The target is a bacterial HD/PDEase domain-containing protein, and the binder is a helical miniprotein of 64 residues.

Target sequence: MTDETDPDAILRRIAGLLDVNGHHRYGLHDITQIQHALQAALLAEQAGDPDALVAAALLHDIGHMVHDLGENPAAEGIDDRHEEVGHAFLAGLFGPQVAEPVRLHVAAKRYLCATEADYFGRLSPDSVLSLSLQGGPMSPAEAAAFAALPHAAAAVRLRRYDEAAKVKGLATPDVQHFLPYVARCLGKVAS

Starting binder sequence: QTLREIYDEYVETMKKNPGIDRKKELERFIERVLEYMRKNPSGPFYEEQLEALKLVPEALKYFQ

Modelled complex:
């Protein structure tokens, strides 16, 4: 019987999700979901971010990897709510420093579209398509509420990495390189 | 060129070319919308975002 709290078993499960489902195409781009995840994690690492944000960047789209709605639900008119699905998976394993930026990274897109004048025009096509299904830009009241959340700043940083992590042919470290960040974050409930 | 005209050209292309790479044409349409948004900063930014977001779901009718 695998112990569900065993750190090594949890790491193997996470690596397995990334390896098995990560070969699928990411949105409308010529990269895979694993390539997107690795690029986001690399950006956070290169920025010198805390371990929790590097882990959050690696895992932010894990909700896409646990559903059965096909390779590109947004192109079929489906909001797969991957940030909520991903948060549900992560919240049982990590503290809010990992789980909350992931839950909020779609909201951070909506926030930036409402508060940053040129942000919408800098979105990739897949981000525009998904934004149209996710509720569009925030209202002023929604933006104010979002900005007051404890993890809003981390979610905004994660969102910028998410948007930048779409480069065809970019070399990155592999999943094993980033697993130590994930391991150091396991079981931390508060911070 | 207006967002409506960009959309109408996309629809015409999709209707005339049933064998076309539909994913690439949807991406091209959205990229043209984004280019329009970057070139027309003088309008109300929120209103142009809303118009673009109405047309993107409409474009999905032709993606299948």
């Amino acid at each position: 019987m695998t112990d569900e709290t065993d750190p090594d078993a949890i790491l193997r499960r996470i690596a397995g999700l990334l390896d098995v489902n990560g070969h699928h195409r990411y949105g409308l781009h010529d990269i895979t979901q694993i390539q997107h995840a690795l690029q986001a994690a690399l950006l956070a690492e290169q920025a010198g971010d805390p371990d929790a944000l590097v882990a959050a960047a690696l895992l932010h789209d894990i909700g896409h990897m646990v559903h059965d709605l096909g390779e590109n639900p947004a192109a079929e008119g489906i909001d797969d709510r991957h940030e909520e699905v991903g948060h549900a998976f992560l919240a049982g394993l990590f503290g809010p420093q990992v789980a909350e930026p992931v839950r909020l990274h779609v909201a951070a897109k909506r926030y930036l579209c409402a508060t940053e004048a040129d942000y919408f025009g800098r979105l990739s096509p897949d981000s525009v398509l998904s934004l149209s299904l996710q509720g569009g830009p925030m209202s002023p009241a929604e933006a104010a509420a979002f900005a007051a959340l404890p993890h809003a700043a981390a979610a905004v940083r994660l969102r910028r990495y998410d948007e930048a992590a779409k480069v065809k042919g970019l070399a990155t470290p592999d999943v094993q390189h980033f697993l130590p960040y994930v391991a150091r974050c396991l079981g931390k409930v508060a911070s | 060129q207006t967002l409506r005209e960009i959309y109408d050209e996309y629809v015409e292309t999709m209707k005339k070319n049933p064998g076309i790479d539909r994913k690439k044409e949807l991406e091209r349409f959205i990229e043209r919308v984004l280019e329009y948004m970057r070139k027309n900063p003088s309008g109300p930014f929120y209103e142009e975002q809303l118009e673009a977001l109405k047309l993107v779901p409409e474009a999905l009718k032709y993606f299948q």

The site centers on a largely nonpolar stretch of target helix and loop, running from F120 and G121 through P125, V128, L129 and S132 to P137. Target residues R25, L28, D30, A75 and C113 lie around it, and the binder faces it with helices 2 and 3. All structures and effects on binding here are computed predictions, not measurements.

## Round 1

What is the predicted effect of the binder substitution L34->W on binding?

Negative. In helix 2, L34 rests against the target's F120, G121 and V128. With tryptophan there, the binder cannot be placed reliably, which suggests that the double ring is too bulky for this spot.

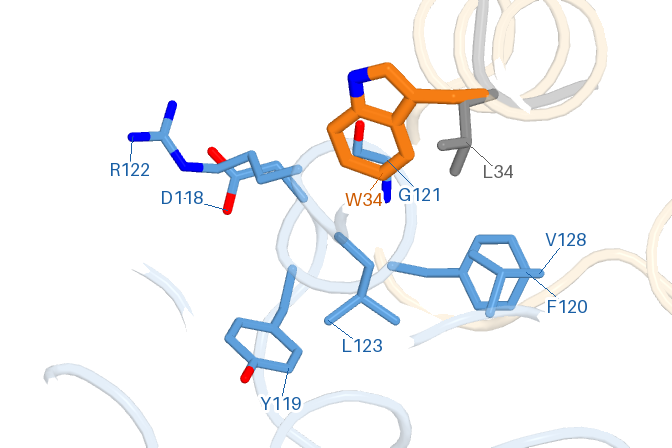
L34->W is overlaid on the earlier pose near target F120, G121 and V128, with the old side chain gray, the new one orange and target residues blue. Here and below, any dashes link polar atoms that lie close in one sampled model; the text goes by what most predictions agree on, which may be fewer bonds.

## Round 2

Would L34->W together with V56->M make the binder better?

Probably not; it looks worse than the starting design. V56, in helix 3, contacts target L129 and S132. Lengthening it fails to rescue the tryptophan at 34, and the binding mode is again uncertain. The methionine's own effect is unknown.

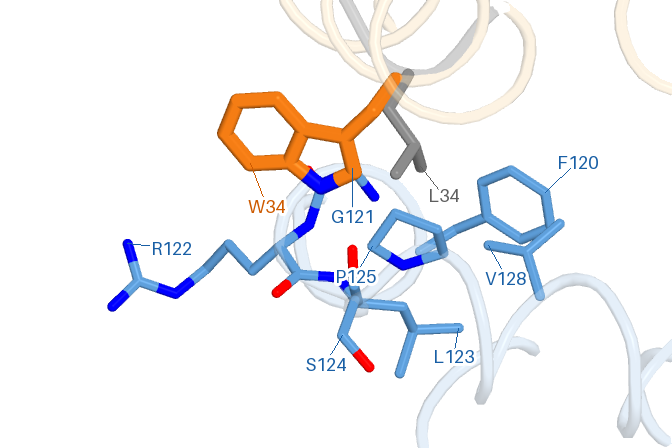
L34->W from this variant is overlaid on the earlier pose, beside target F120, P125 and V128.

## Round 3

Would V56->L with L60->W be a gain or a loss for binding?

A predicted loss. Binder V56 and L60 both touch target L129, with L60 also reaching A75. Both replacements stay hydrophobic but add bulk, so crowding may explain why no dependable arrangement emerges.

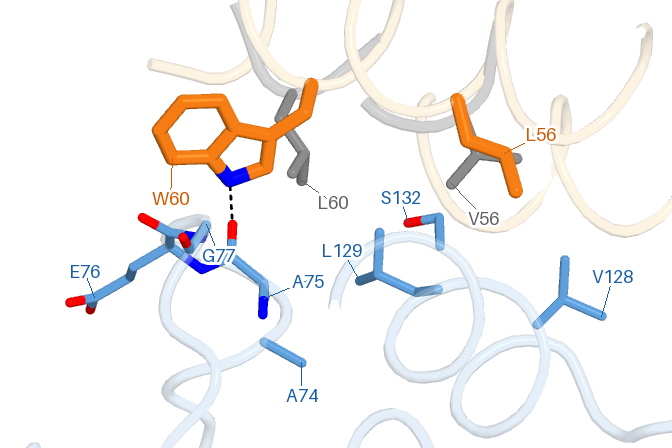
V56->L and L60->W are shown with target A75, L129 and S132.

## Round 4

Will K23->R let the binder engage the target more strongly?

Yes, more strongly, by prediction. In helix 2, K23 touches target L28 near the positive R25. Arginine keeps that like charge, but lies against R25 and hydrogen-bonds to the L28 backbone. Its flat, donor-rich guanidinium group plausibly supplies the benefit, even though binder Q49 loses its hydrogen bond to the target's C113 backbone. This becomes the best design so far, and R23 carries forward.

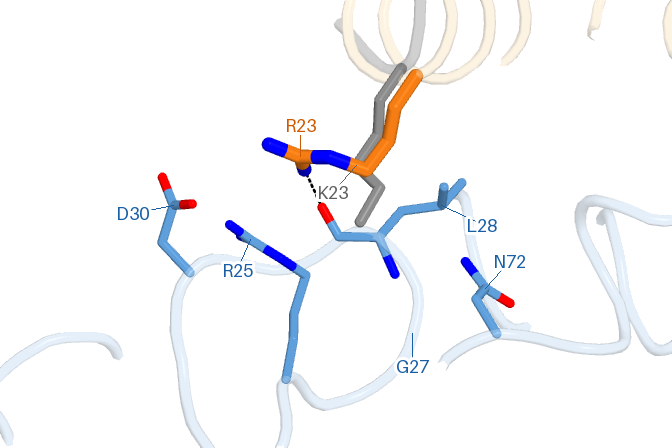
K23->R is shown with target R25, L28 and D30.

## Round 5

Does F45->D with L53->F hurt or help binding?

It is predicted to hurt. In the best design so far, loop residue F45 touches target P140, while L53 in helix 3 sits among target F120, L131, S132 and P137. The variant has no clear placement. An added charge at 45, a rigid ring at 53, or both could be responsible.

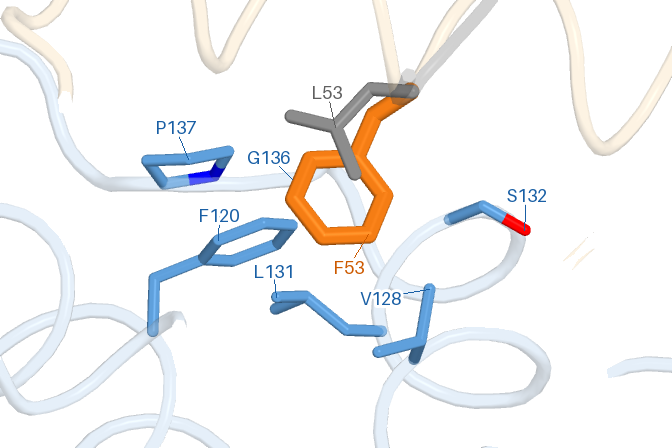
L53->F is shown with target F120, L131, S132 and P137.

## Round 6

Suppose F45->W were present. Would this become a poorer binder?

No, it is expected to be about as good as before. The loop's ring trades target P140 for A117, and binder Q49 regains its hydrogen bond to target C113. These shifts bring no net advantage, and F45 stays.

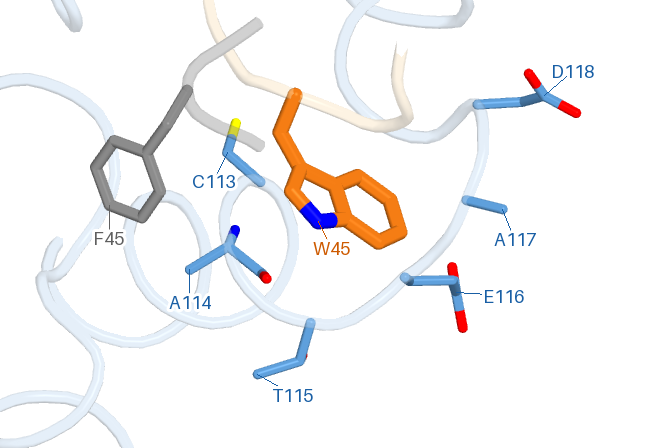
F45->W is shown near target C113 and A117, with the old binder overlaid on the new pose.

## Round 7

What is the predicted effect of L34->S with V56->A on binding?

Strongly negative. Binder L34 now nestles among target F120, G121, L123, S124, P125 and V128, while V56 meets L129 and S132. Shrinking both probably strips nonpolar surface from both helices, and the binder no longer docks convincingly.

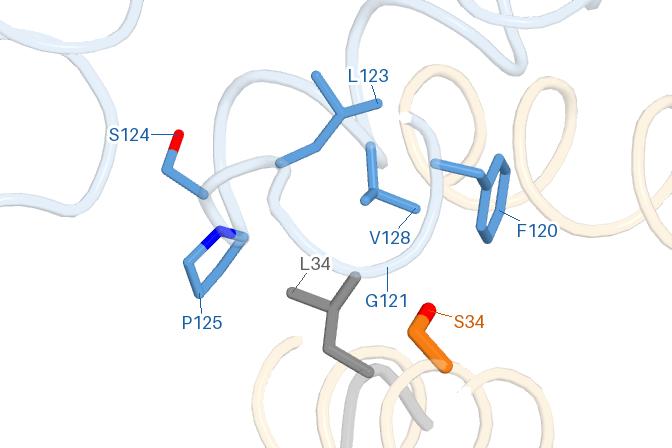
L34->S is overlaid on the earlier pose, beside target F120, P125 and V128.

## Round 8

Would S42->V with A52->W make the binder better?

Probably not; it looks worse. Loop residue S42 only grazes target A117, as A52 in helix 3 does target F120. Neither replacement keeps a consistent contact, so the extra hydrophobic surface appears to go unused. The contacts do not otherwise explain the decline.

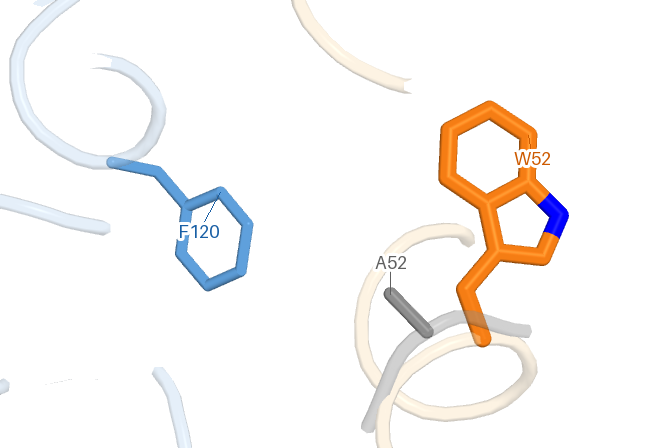
A52->W is shown with target F120.

## Round 9

Would F45->Y be a gain or a loss for binding?

Neither one, as modelled. Like tryptophan, tyrosine touches target A117 instead of P140. Binder Q49 recovers its hydrogen bond to target C113 and its contact with P137. The aromatic residues seem interchangeable in this loop, and F45 is retained.

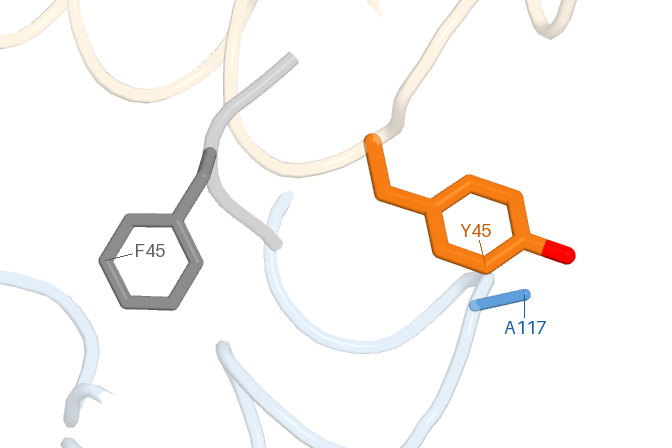
F45->Y is shown near target A117, with the old binder overlaid on the new pose.

## Round 10

Will V56->S let the binder engage the target more strongly?

No, less strongly, according to the prediction. Valine's branched hydrocarbon lies against target L129 and S132. A small, polar serine presumably covers that surface poorly, and the binder's position becomes uncertain.

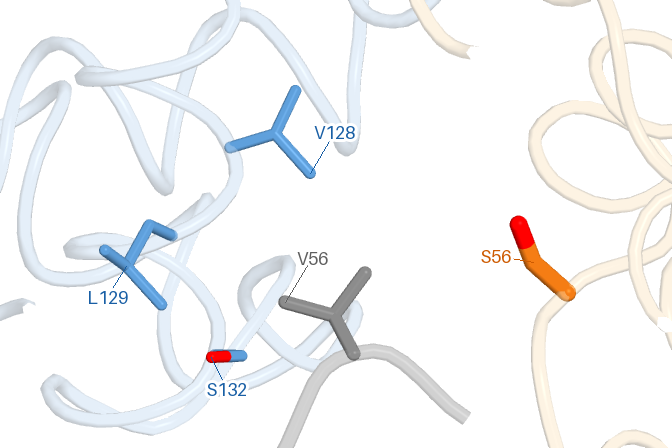
V56->S is overlaid on the earlier pose, beside target V128, L129 and S132.

## Round 11

Does E31->A with R38->M hurt or help binding?

Neither, as computed. In helix 2, alanine gives up E31's contact with target P125, while methionine still touches target G121 but cannot make R38's hydrogen bond to its backbone. Binder L34 and L53 also lose touch with target P125 and P137, respectively. These interactions appear dispensable, but the pair is not kept.

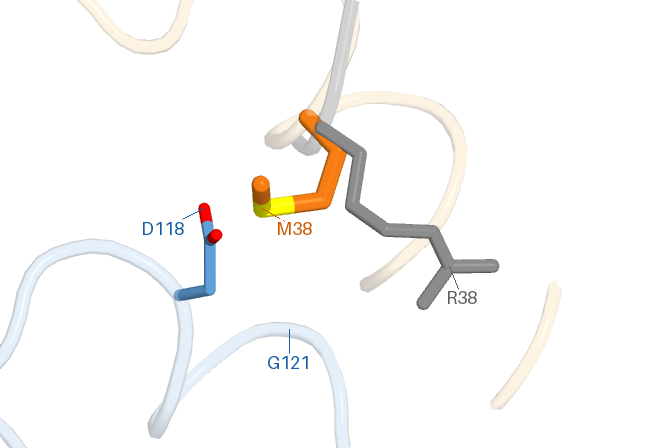
R38->M is shown near target D118 and G121, with the old binder overlaid on the new pose.

## Round 12

Suppose L34->E were present. Would this become a poorer binder?

Yes, a far poorer one is predicted. Leucine's fit among target F120, P125 and V128 gives way to an unresolved binding mode. The likely reason is the cost of burying a carboxylate against nonpolar side chains.

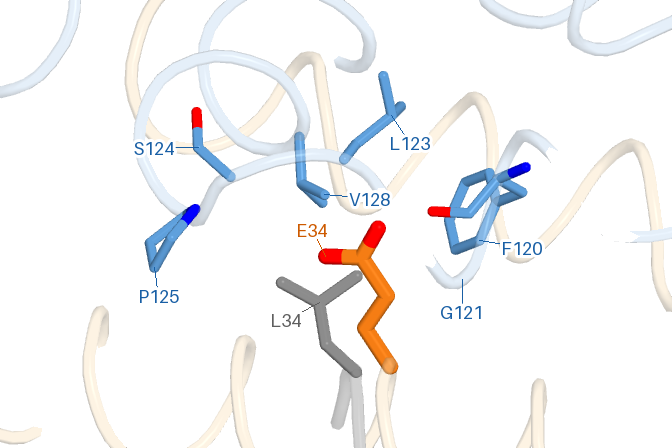
L34->E is overlaid on the earlier pose, beside target F120, P125 and V128.

## Round 13

What is the expected effect of S42->I with Q49->A on binding?

Negative. Binder S42 only brushes target A117, whereas Q49 in helix 3 leans on target F120. The variant cannot be positioned with confidence. Alanine may be too short to reach F120, although isoleucine in the loop could also contribute.

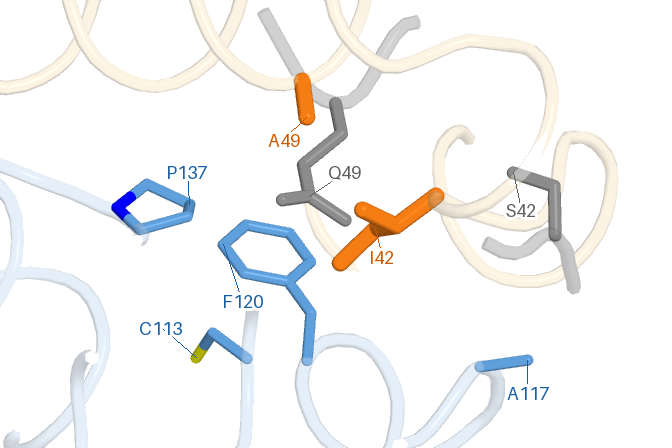
S42->I and Q49->A are shown with target C113, A117, F120 and P137.

## Round 14

Would Y46->R with Q49->M make the binder better?

Probably, yes, and by a wide margin. In helix 3, Y46 has no lasting contact, but arginine hydrogen-bonds to the backbone of target M138. Where Q49 touches only target F120, methionine also reaches C113 and P137, a patch that should suit a flexible, nonpolar chain. Binder L50 takes over from L53 at target P137, and binder F45 meets target A117. Neither substitution can be credited alone, and both join R23 in the best design so far.

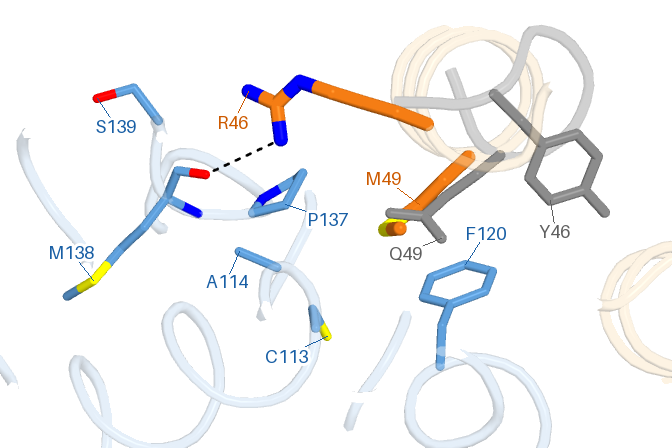
Y46->R and Q49->M are shown with target C113, F120, P137 and M138.

## Round 15

Would L34->I with P57->K be a gain or a loss for binding?

A large predicted gain. Isoleucine keeps leucine's size and its contacts with target G121, P125 and V128, though not F120. P57 touches target S132, whereas lysine reaches L133, presumably with its hydrocarbon stem. Removing proline may also steady helix 3. Elsewhere, binder I30 gains target L129, binder R46 contacts target P137 and hydrogen-bonds to its backbone, and binder F45 leaves A117. Both substitutions are kept, and their separate effects are unknown.

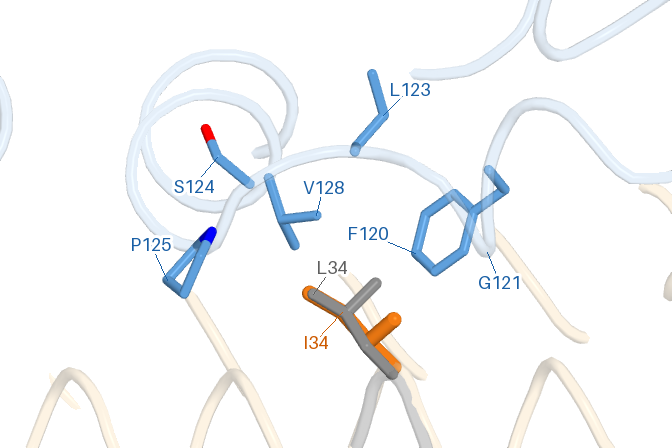
L34->I is shown with target F120, G121, P125 and V128.

## What the target wants

The best design overall carries K23->R, L34->I, Y46->R, Q49->M and P57->K, and is predicted to bind far better than the start.

Final binder sequence: QTLREIYDEYVETMKKNPGIDRRKELERFIERVIEYMRKNPSGPFREEMLEALKLVKEALKYFQ

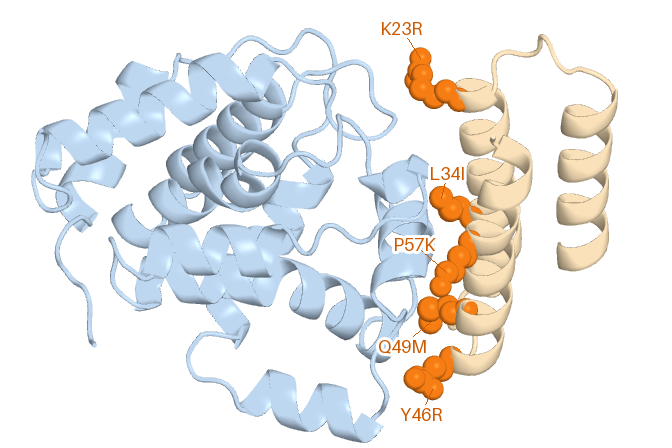
The final complex shows the target in pale blue and the binder in pale orange, with side chains that differ from the start as orange spheres.

The predictions favor a core of medium-sized nonpolar side chains. Binder I30 and I34 cover target P125 and V128, binder M37, M49 and L53 surround target F120, and binder V56 and L60 meet target L129.

At the edges, they favor long side chains, notably arginines that reach the target's backbone. Binder R23 bonds to L28 and, in the final model, forms a salt bridge with target D30. Binder R46 bonds to P137 and M138, and K57 lies against target L133. Only the benefit of R23 is isolated; the others arrive in pairs.

Binder position 45 accepts other aromatics, and 31 and 38 tolerate losing their charges together. The predictions argue against tryptophan or glutamate at 34 and serine at 56. Less certainly, since the evidence comes from paired substitutions, they also disfavor shortening 49, placing aspartate at 45, making 42 hydrophobic, or enlarging 52, 53, 56 or 60.